# Tuning a minibinder against a Halobacteriales sugar phosphate isomerase/epimerase

The surface covered by this 69-residue minibinder consisted largely of loops, with acidic side chains scattered among aromatic ones. It belonged to a sugar phosphate isomerase/epimerase from Halobacteriales.

Target sequence: MYTSFDPDAVGVDRPFPEAAALAAETGFDAVQVDLGYLREHGPENYRAVLDDHDLRAGSAALPVDATGDAETYESDLDALPEVAEAAAAVGCTRMSTYIMSFSDERPFEENVAFHRDRLERVAELLADHGIDLGLEFLGPETLREGHEYDFISTAGGMLDLCSAVGDNTGLLLDSWHWHTAGGSTEALDALDADDVVDVHVNDAPEGLALDEYVDTERALPGATGVIDIETFLSHLDSVGYDGPVMAEPFSDELEAMADEDAARETARSLEVVFERAGI

Starting binder: SRAKFLLDYGYARVIGKKSTPEEKKEGEESVKKAIEMLDKKEPHAFKGSKEEIEKLKKLAEEILELLKQ

Modelled complex:
């Protein structure tokens, strides 16, 4: 596994070449795929930026709003083959999205069918280009409170959906969502290499009960030590996860920093937790 | 993107059939934070980033309009 820089996740708003330069300067192995820059400038120019900085392509955010209105979904789906071809040409093999842990419109089984039917088409198109689809379960109970119907909020539940969607579909596994779903080591033990497509690592604020975590209030990896990130990463390494790892800390303090400081603190946090995990 | 998640979160809290007034206010605040983030972003020289910012701003306006109903 290797470190990947997502400028958006840490409040860095720079053109892709500048974000890539910053990632290289601060010691990241990869930069998350900027599909907007890739589409505008083409794969040759994109690869030149990566090569100039000795960077790998990370993962990309799925450019399909799978749960949006039908017109938005069909429009995004129509564009996907061209985007996937360009992404593959720059070494992107992973696209990921989150799946909301509730619905106010569809009961659980109806919502499974809704997600399966739409994501199956996405997975098929991505598979044609050698791209895997990552689906992220959302663990925090506070996300589900006050909503009509529960949906998937665990690794096991999301793997069931992944199996129904396609052979190239697995988890985007986030240490934060693993922890807020209960932090089960049994859930990690049930995983194999094919189950994990993408990885995020985050820590949690101190002094909260499991049902008090707020999804938009996290911490840099290893900053608090509340989440057992060493066990999380050690397990992923032992099953053979060989992909990117990025932080998504939802930290106002981090975002208030100068861009260079935000990137450096994020890189240091990932380096620390990688060392602790023996990676 | 982080702004997109804040909009999806805000939408979910605003339209929730069982959402309390406090939860709807939480949703409104999440949407307003997303707008603040989008307003701080410098337009890049390339077309794709600008189009995405405009898409997200339009979504934010639609969500805030739902609060008036």
């Amino acid at each position: 596994m290797y470190t990947s820089f997502d400028p958006d996740a840490v409040g860095v708003d720079r053109p892709f070449p500048e974000a890539a330069a910053l990632a290289a300067e601060t010691g990241f192995d990869a930069v998350q795929v900027d599909l907007g820059y890739l589409r505008e400038h083409g794969p040759e120019n994109y690869r030149a930026v990566l090569d100039d900085h000795d960077l790998r392509a990370g993962s990309a955010a799925l450019p399909v709003d799978a749960t949006g209105d039908a017109e938005t979904y069909e429009s995004d789906l129509d564009a996907l083959p061209e985007v996937a071809e360009a992404a593959a040409a720059v070494g992107c093999t992973r696209m990921s999205t989150y799946i909301m842990s509730f619905s106010d419109e569809r009961p659980f089984e109806e919502n499974v069918a809704f997600h399966r039917d739409r994501l199956e088409r996405v997975a098929e198109l991505l598979a044609d280009h050698g791209i895997d689809l990552g689906l992220e379960f959302l663990g925090p109970e506070t996300l589900r409170e006050g909503h009509e119907y529960d949906f998937i909020s665990t690794a096991g539940g999301m793997l069931d959906l992944c199996s129904a969607v396609g052979d190239n579909t697995g988890l985007l596994l986030d240490s934060w969502h693993w922890h807020t779903a209960g932090g089960s080591t049994e859930a990690l033990d049930a995983l194999d290499a094919d189950d994990v497509v993408d990885v995020h690592v985050n820590d949690a604020p101190e002094g909260l009960a499991l049902d008090e975590y707020v999804d938009t209030e996290r911490a840099l990896p290893g900053a608090t030590g509340v989440i057992d990130i060493e066990t999380f990463l050690s397990h992923l390494d032992s099953v053979g996860y060989d992909g990117p790892v990025m932080a998504e800390p939802f930290s106002d303090e981090l975002e208030a920093m100068a861009d260079e400081d935000a990137a450096r603190e994020t890189a240091r946090s990932l380096e620390v937790v990688f060392e602790r995990a023996g990676i | 993107s982080r702004a997109k998640f804040l909009l999806d979160y805000g939408y979910a809290r605003v339209i929730g059939k069982k959402s309390t007034p406090e939860e709807k206010k939480e949703g409104e605040e999440s949407v307003k934070k997303a707008i603040e983030m989008l307003d701080k972003k410098e337009p890049h020289a390339f077309k794709g980033s600008k189009e995405e910012i405009e898409k997200l701003k339009k979504l934010a306006e639609e969500i805030l309009e739902l609060l008036k109903q």

All structures and binding outcomes here were computed rather than measured. Each candidate was built on, and compared with, the baseline, meaning the best design up to that point. Residues belong to the binder unless identified as the target's.

## 1. p.Lys4Phe, p.Arg13Met and p.Phe46Ile

In helix 1, Lys4 grazed target Asp65 and Tyr98, while Arg13 hydrogen-bonded to target His147 and the Glu145 backbone. Loop residue Phe46 rested against target Tyr37 and Glu40. Were these changes adopted, the model suggested, the target would be held about equally tightly.

Phe4 leaned on target Asp65, Met13 lost the hydrogen bonds, and Ile46 retained only target Glu40. Gains and losses may have cancelled, and the baseline stood.

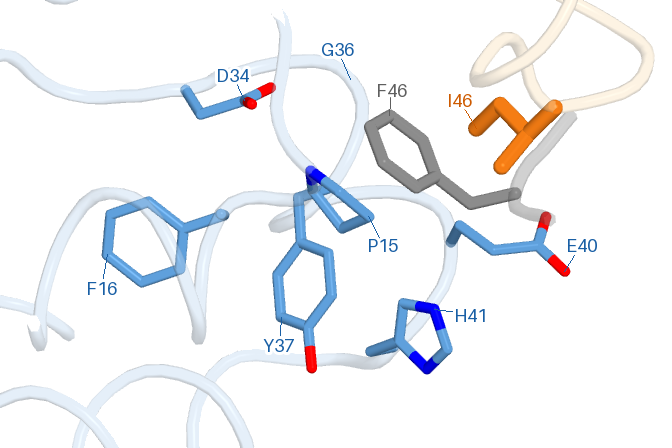
The p.Phe46Ile change, with the old side chain gray, the new one orange, and target residues including Tyr37 and Glu40 blue. Each close-up shows one of several predicted models, with close polar atoms joined by dashes; a bond that most other predictions lack is treated as absent in the text.

## 2. p.Lys33Leu

Lys33, in helix 2, formed a salt bridge with target Asp252. According to the prediction, this candidate bound much like the baseline, which was retained.

Leucine made no lasting target contact, suggesting that the bridge contributed little.

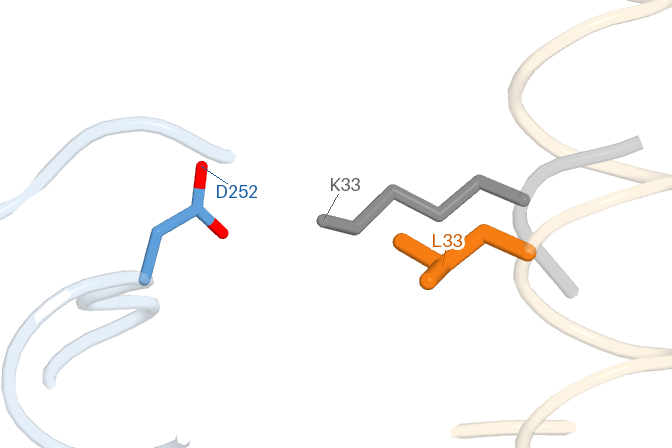
The p.Lys33Leu change beside target Asp252.

## 3. p.Ser1His

The N-terminal Ser1 had no stable partner on the target. The computed effect on target engagement was negligible, so serine stayed.

Histidine reached target Ala61 and Tyr98, but contact from a potentially mobile chain end apparently added little.

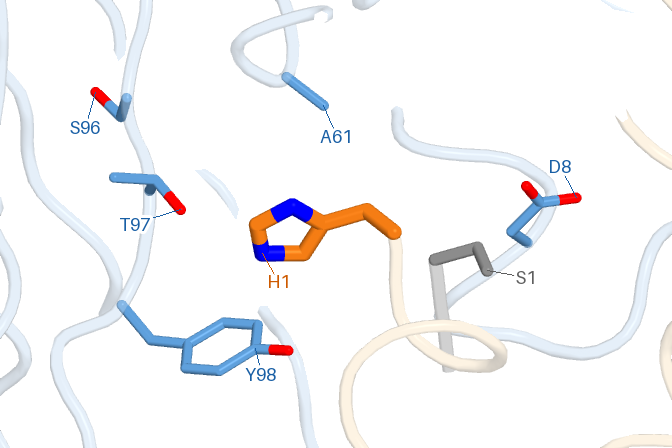
The p.Ser1His change near target Ala61 and Tyr98.

## 4. p.Phe46Ser

Phe46, in the loop before helix 3, lay against target Tyr37 and Glu40. With p.Phe46Ser, predicted binding came out far stronger, and this became the baseline.

Serine hydrogen-bonded to the backbone of target Gly36 and Tyr37. Elsewhere, Arg2 gained a salt bridge to target Asp8 and contact with target Glu248, while Phe5 reached target Met100. A small polar side chain probably let the whole binder seat better.

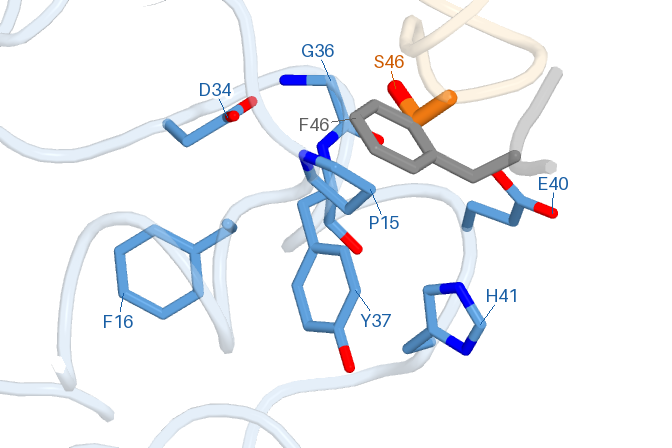
The p.Phe46Ser change beside target Gly36, Tyr37 and Glu40.

## 5. p.Lys47Tyr

Lys47, in helix 3, touched target Glu40 and formed a backbone hydrogen bond with it. Were tyrosine adopted, the target was expected to be held more weakly, so lysine stayed.

Tyr47 preserved those contacts, but Arg2 lost its bridge to target Asp8. Removing positive charge near a glutamate may also have hurt.

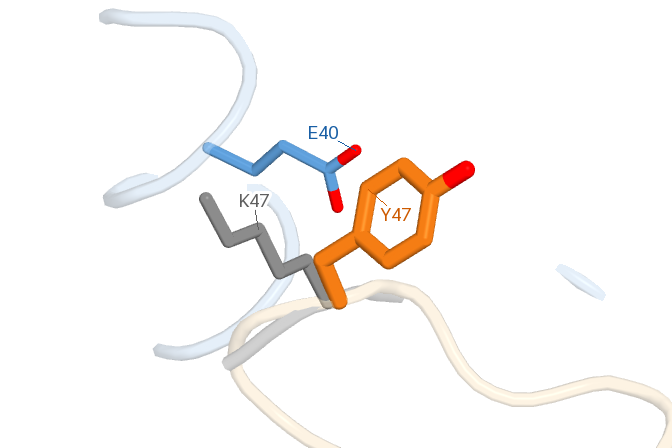
The p.Lys47Tyr change beside target Glu40.

## 6. p.Leu6Asn

Leu6, in helix 1, only brushed target Thr216. In the prediction, this candidate bound worse than the baseline and was dropped.

Asparagine had no persistent contact, and Arg2 no longer rested on target Glu248. Leucine favors helices more than asparagine does, so it may have steadied this segment.

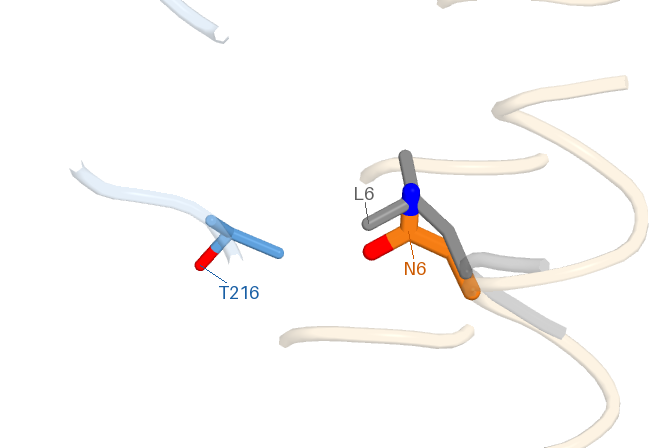
The p.Leu6Asn change near target Thr216.

## 7. p.Ala12Gln, p.Ser46Tyr and p.Ser49Asn

Ala12, in helix 1, touched target Phe102, and Ser46 bonded to the target backbone. Ser49, in helix 3, grazed target Asp34 and Gly36. Modelled engagement fell sharply, and the baseline stood.

Gln12 kept its predecessor's contact, and Asn49 touched the target only lightly. Tyr46 lay across target Gly36, Tyr37 and Glu40, bonding instead to the target's Phe16 backbone. Lys18 lost target Gly146, and His44 lost target Arg14. Renewed bulk at position 46 was a plausible cause, though it was not isolated.

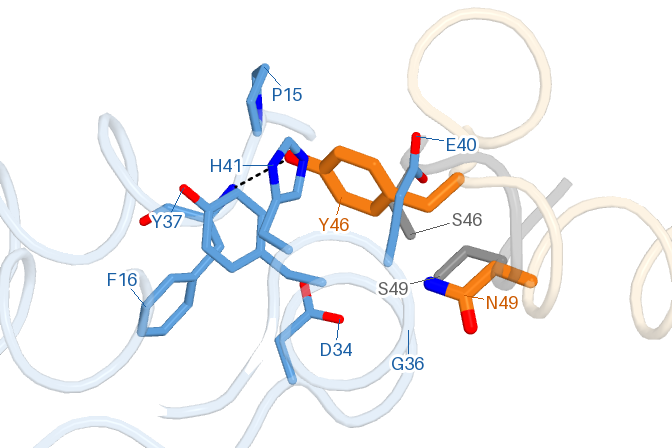
The p.Ser46Tyr and p.Ser49Asn changes among target Phe16, Asp34, Gly36, Tyr37 and Glu40.

## 8. p.Lys41Asn

Lys41, in helix 2, lay against target Asp8 in a salt bridge. With asparagine, computed binding came out weaker, so lysine remained.

Asn41 hydrogen-bonded to target Asp13 instead, which apparently could not replace the charge pair.

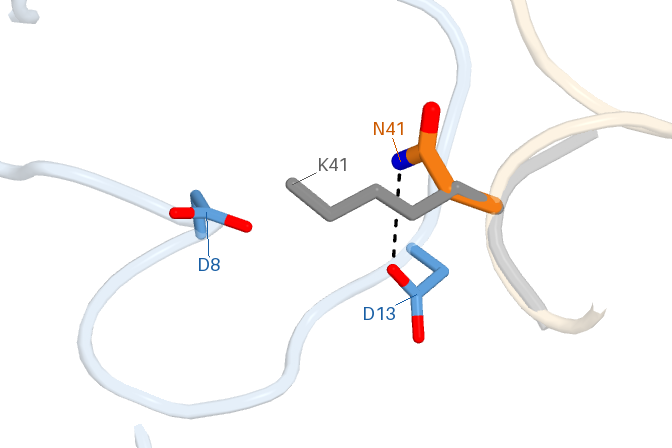
The p.Lys41Asn change near target Asp8 and Asp13.

## 9. p.Arg2Trp

Arg2, in helix 1, formed salt bridges with target Asp8 and Glu255, bonded to that aspartate's backbone, and touched target Ala9, Glu248 and Phe250. Adopting tryptophan was predicted to loosen the hold on the target, and arginine stayed.

Trp2 contacted target Ala9, Phe250 and Glu255 without the polar bonds. This acidic site seemed to need charge as well as bulk.

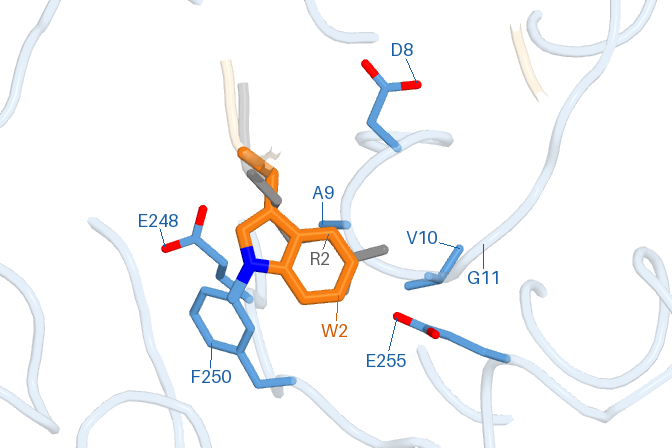
The p.Arg2Trp change among target Asp8, Phe250 and Glu255.

## 10. p.Lys47Pro

Lys47 met target Glu40 through packing and a backbone hydrogen bond. According to the model, the proline candidate bound worse than the baseline, and it was set aside.

The packing survived but the bond vanished, as did the one between Ser46 and target Tyr37. Proline has no backbone amide hydrogen to donate, and its rigidity may have disturbed the adjoining loop.

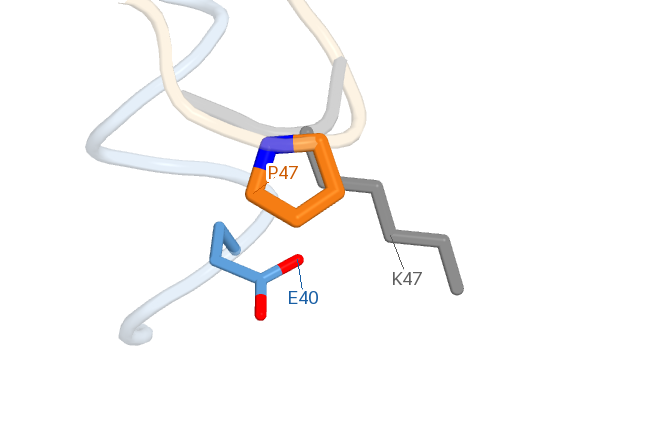
The p.Lys47Pro change beside target Glu40.

## 11. p.His44Phe, p.Ser46Gln and p.Lys47Arg

His44, in helix 2, rested on target Asp13, Arg14 and Pro15. Ser46 bonded to target Gly36 and Tyr37, and Lys47 to target Glu40. The predicted effect was reduced engagement, leaving the baseline unchanged.

Phe44 kept the same neighbors, and Arg47 formed a salt bridge with target Glu40. Gln46 packed nearby and hydrogen-bonded to target His41, but lacked serine's bonds to the target backbone. That loss possibly outweighed the gains, although any of the changes could have contributed.

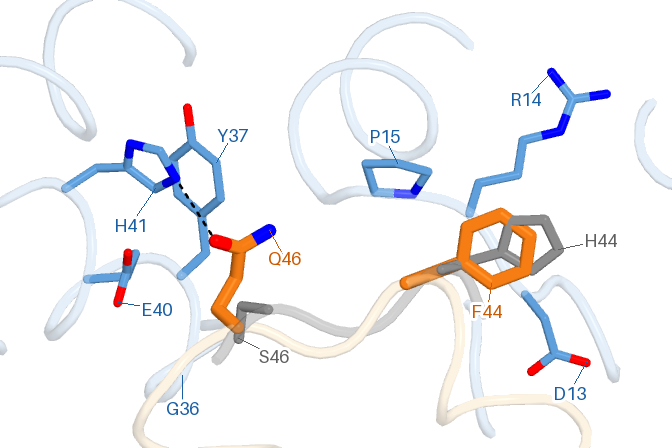
The p.Ser46Gln and p.His44Phe changes near target Asp13, Arg14, Pro15, Tyr37 and His41.

## 12. p.Arg2Asn, p.Lys4Arg and p.Lys41Met

Each original residue made salt bridges: Arg2 with target Asp8 and Glu255, Lys4 with target Asp65, and Lys41 with target Asp8. With these changes, modelled binding came out far weaker, and none was kept.

Arg4 preserved its bridge, but Asn2 retained only target Phe250, and Met41 merely skimmed target Asp8 and Asp13. Lost charge pairing was the likely cause, consistent with candidates 8 and 9.

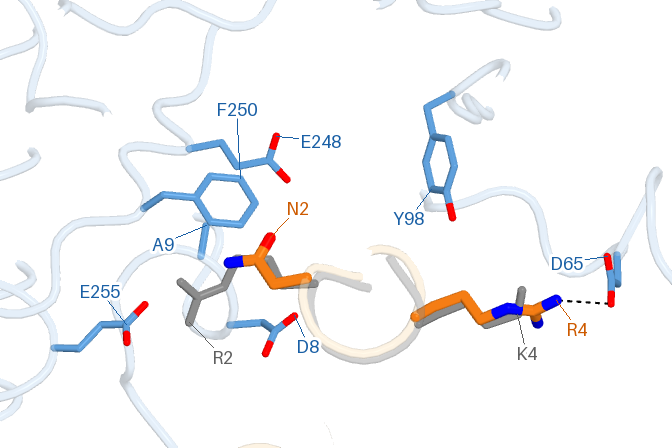
The p.Arg2Asn and p.Lys4Arg changes near target Asp8, Asp65, Phe250 and Glu255.

## 13. p.Ser49Asn

Ser49 scarcely reached target Asp34 and Gly36. With asparagine adopted, the target was expected to be held more tightly, and the change joined p.Phe46Ser in the baseline.

Asn49 hydrogen-bonded to target Asp34 and settled against target Gly36, although Ser46 lost its bond to that glycine. The longer reach probably helped. The same change had appeared in candidate 7, showing how a combination can conceal a useful substitution.

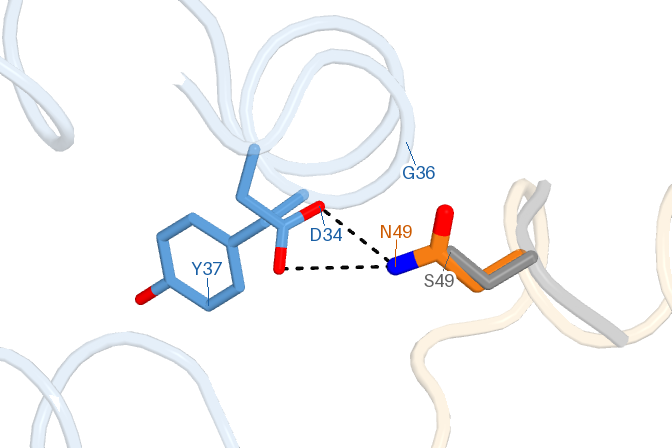
The p.Ser49Asn change beside target Asp34, Gly36 and Tyr37.

## 14. p.Phe5Arg, p.Arg13Asp and p.Gly27Thr

Phe5, in helix 1, lay against target Tyr98 and Met100. Arg13 touched target His147, hydrogen-bonding to it and to the backbone of target Thr142 and Glu145. Gly27, in helix 2, had no regular target contact. The prediction had this candidate binding better than the baseline, and all three changes were carried forward.

Arg5 formed salt bridges with target Glu136, Asp215 and Glu248 and touched target Tyr98 and Phe250, despite the nearby positive charge of target Arg218. Asp13 still bonded to target His147, while Thr27 found no partner. The binder shifted, and Arg2 exchanged target Asp8 and Ala9 for a bridge to target Asp252 and bonds to the target's Thr216 and Phe250 backbone. Matching the acidic cluster plausibly helped, but no change was tested alone.

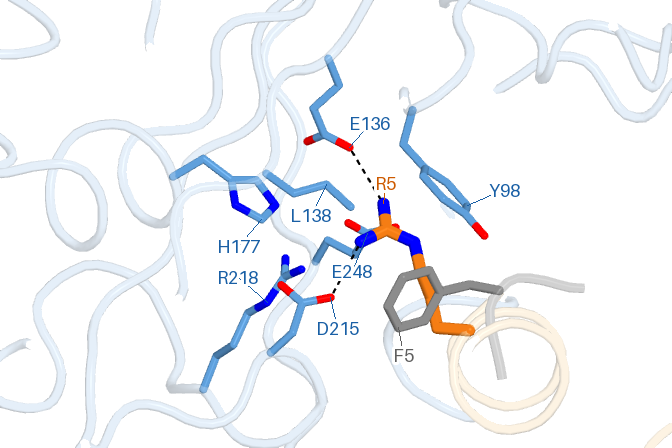
The p.Phe5Arg change among target Tyr98, Glu136, Asp215, Arg218 and Glu248.

## 15. p.Lys33His

Lys33 still paired with target Asp252. Computed engagement was comparable to that of the baseline, so lysine stayed.

His33 hydrogen-bonded to target Glu255, which Met37 now also touched, and His44 gained contact with target Pro15. As with leucine, position 33 appeared tolerant.

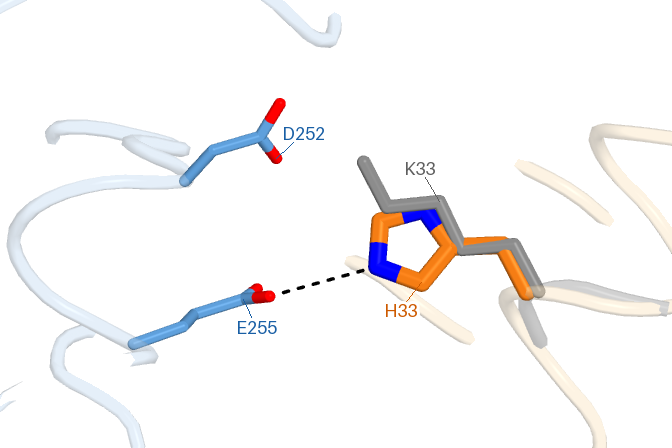
The p.Lys33His change near target Asp252 and Glu255.

## 16. p.Arg2Met, p.Leu6Gly and p.Asp13Ser

Arg2 bridged to target Asp252 and Glu255 and bonded to the target backbone. Leu6 rested on target Thr216, and Asp13 bonded to target His147. With these changes, predicted binding came out weaker, and the baseline stood.

Met2 touched target Ala9 and Phe250 and made a backbone hydrogen bond with target Asp8, but no salt bridges. Gly6 lost contact, and Ser13 only grazed target His147. His44 reached target Pro15 and Ser46 regained its bond to target Gly36, apparently too little compensation. Lost charge and a more flexible helix may both have mattered.

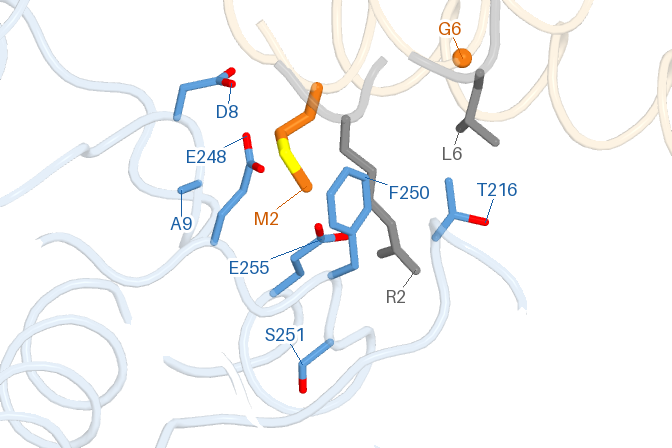
The p.Arg2Met and p.Leu6Gly changes near target Asp8, Thr216, Phe250 and Glu255.

## The best design and what the target favored

Candidate 14 was the best overall, carrying p.Phe5Arg, p.Arg13Asp, p.Gly27Thr, p.Phe46Ser and p.Ser49Asn. It was predicted to bind far better than the start, with a confidently modelled interface.

Final binder: SRAKRLLDYGYADVIGKKSTPEEKKETEESVKKAIEMLDKKEPHASKGNKEEIEKLKKLAEEILELLKQ

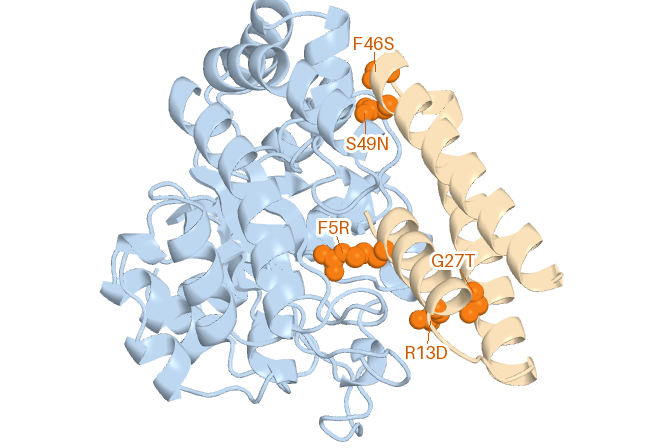
The whole final complex, with the target pale blue, the binder pale orange, and side chains differing from the start as orange spheres.

The predictions favored positive side chains facing the target's acidic patches, most clearly Arg2 and Lys41, and probably Arg5, which was introduced only in combination. Along helix 1, Leu6, Asp8, Tyr9, Ala12 and Asp13 supplied packing and hydrogen bonds. Around the start of helix 3, the model preferred a small hydrogen-bonding serine at position 46, lysine with its backbone bond intact at 47, and asparagine at 49 to reach target Asp34. Positions 1 and 33 were indifferent to the changes tried.

The predictions argued against bulk at position 46, proline or tyrosine at 47, poor helix formers at 6, and removing the charge at 2 or 41.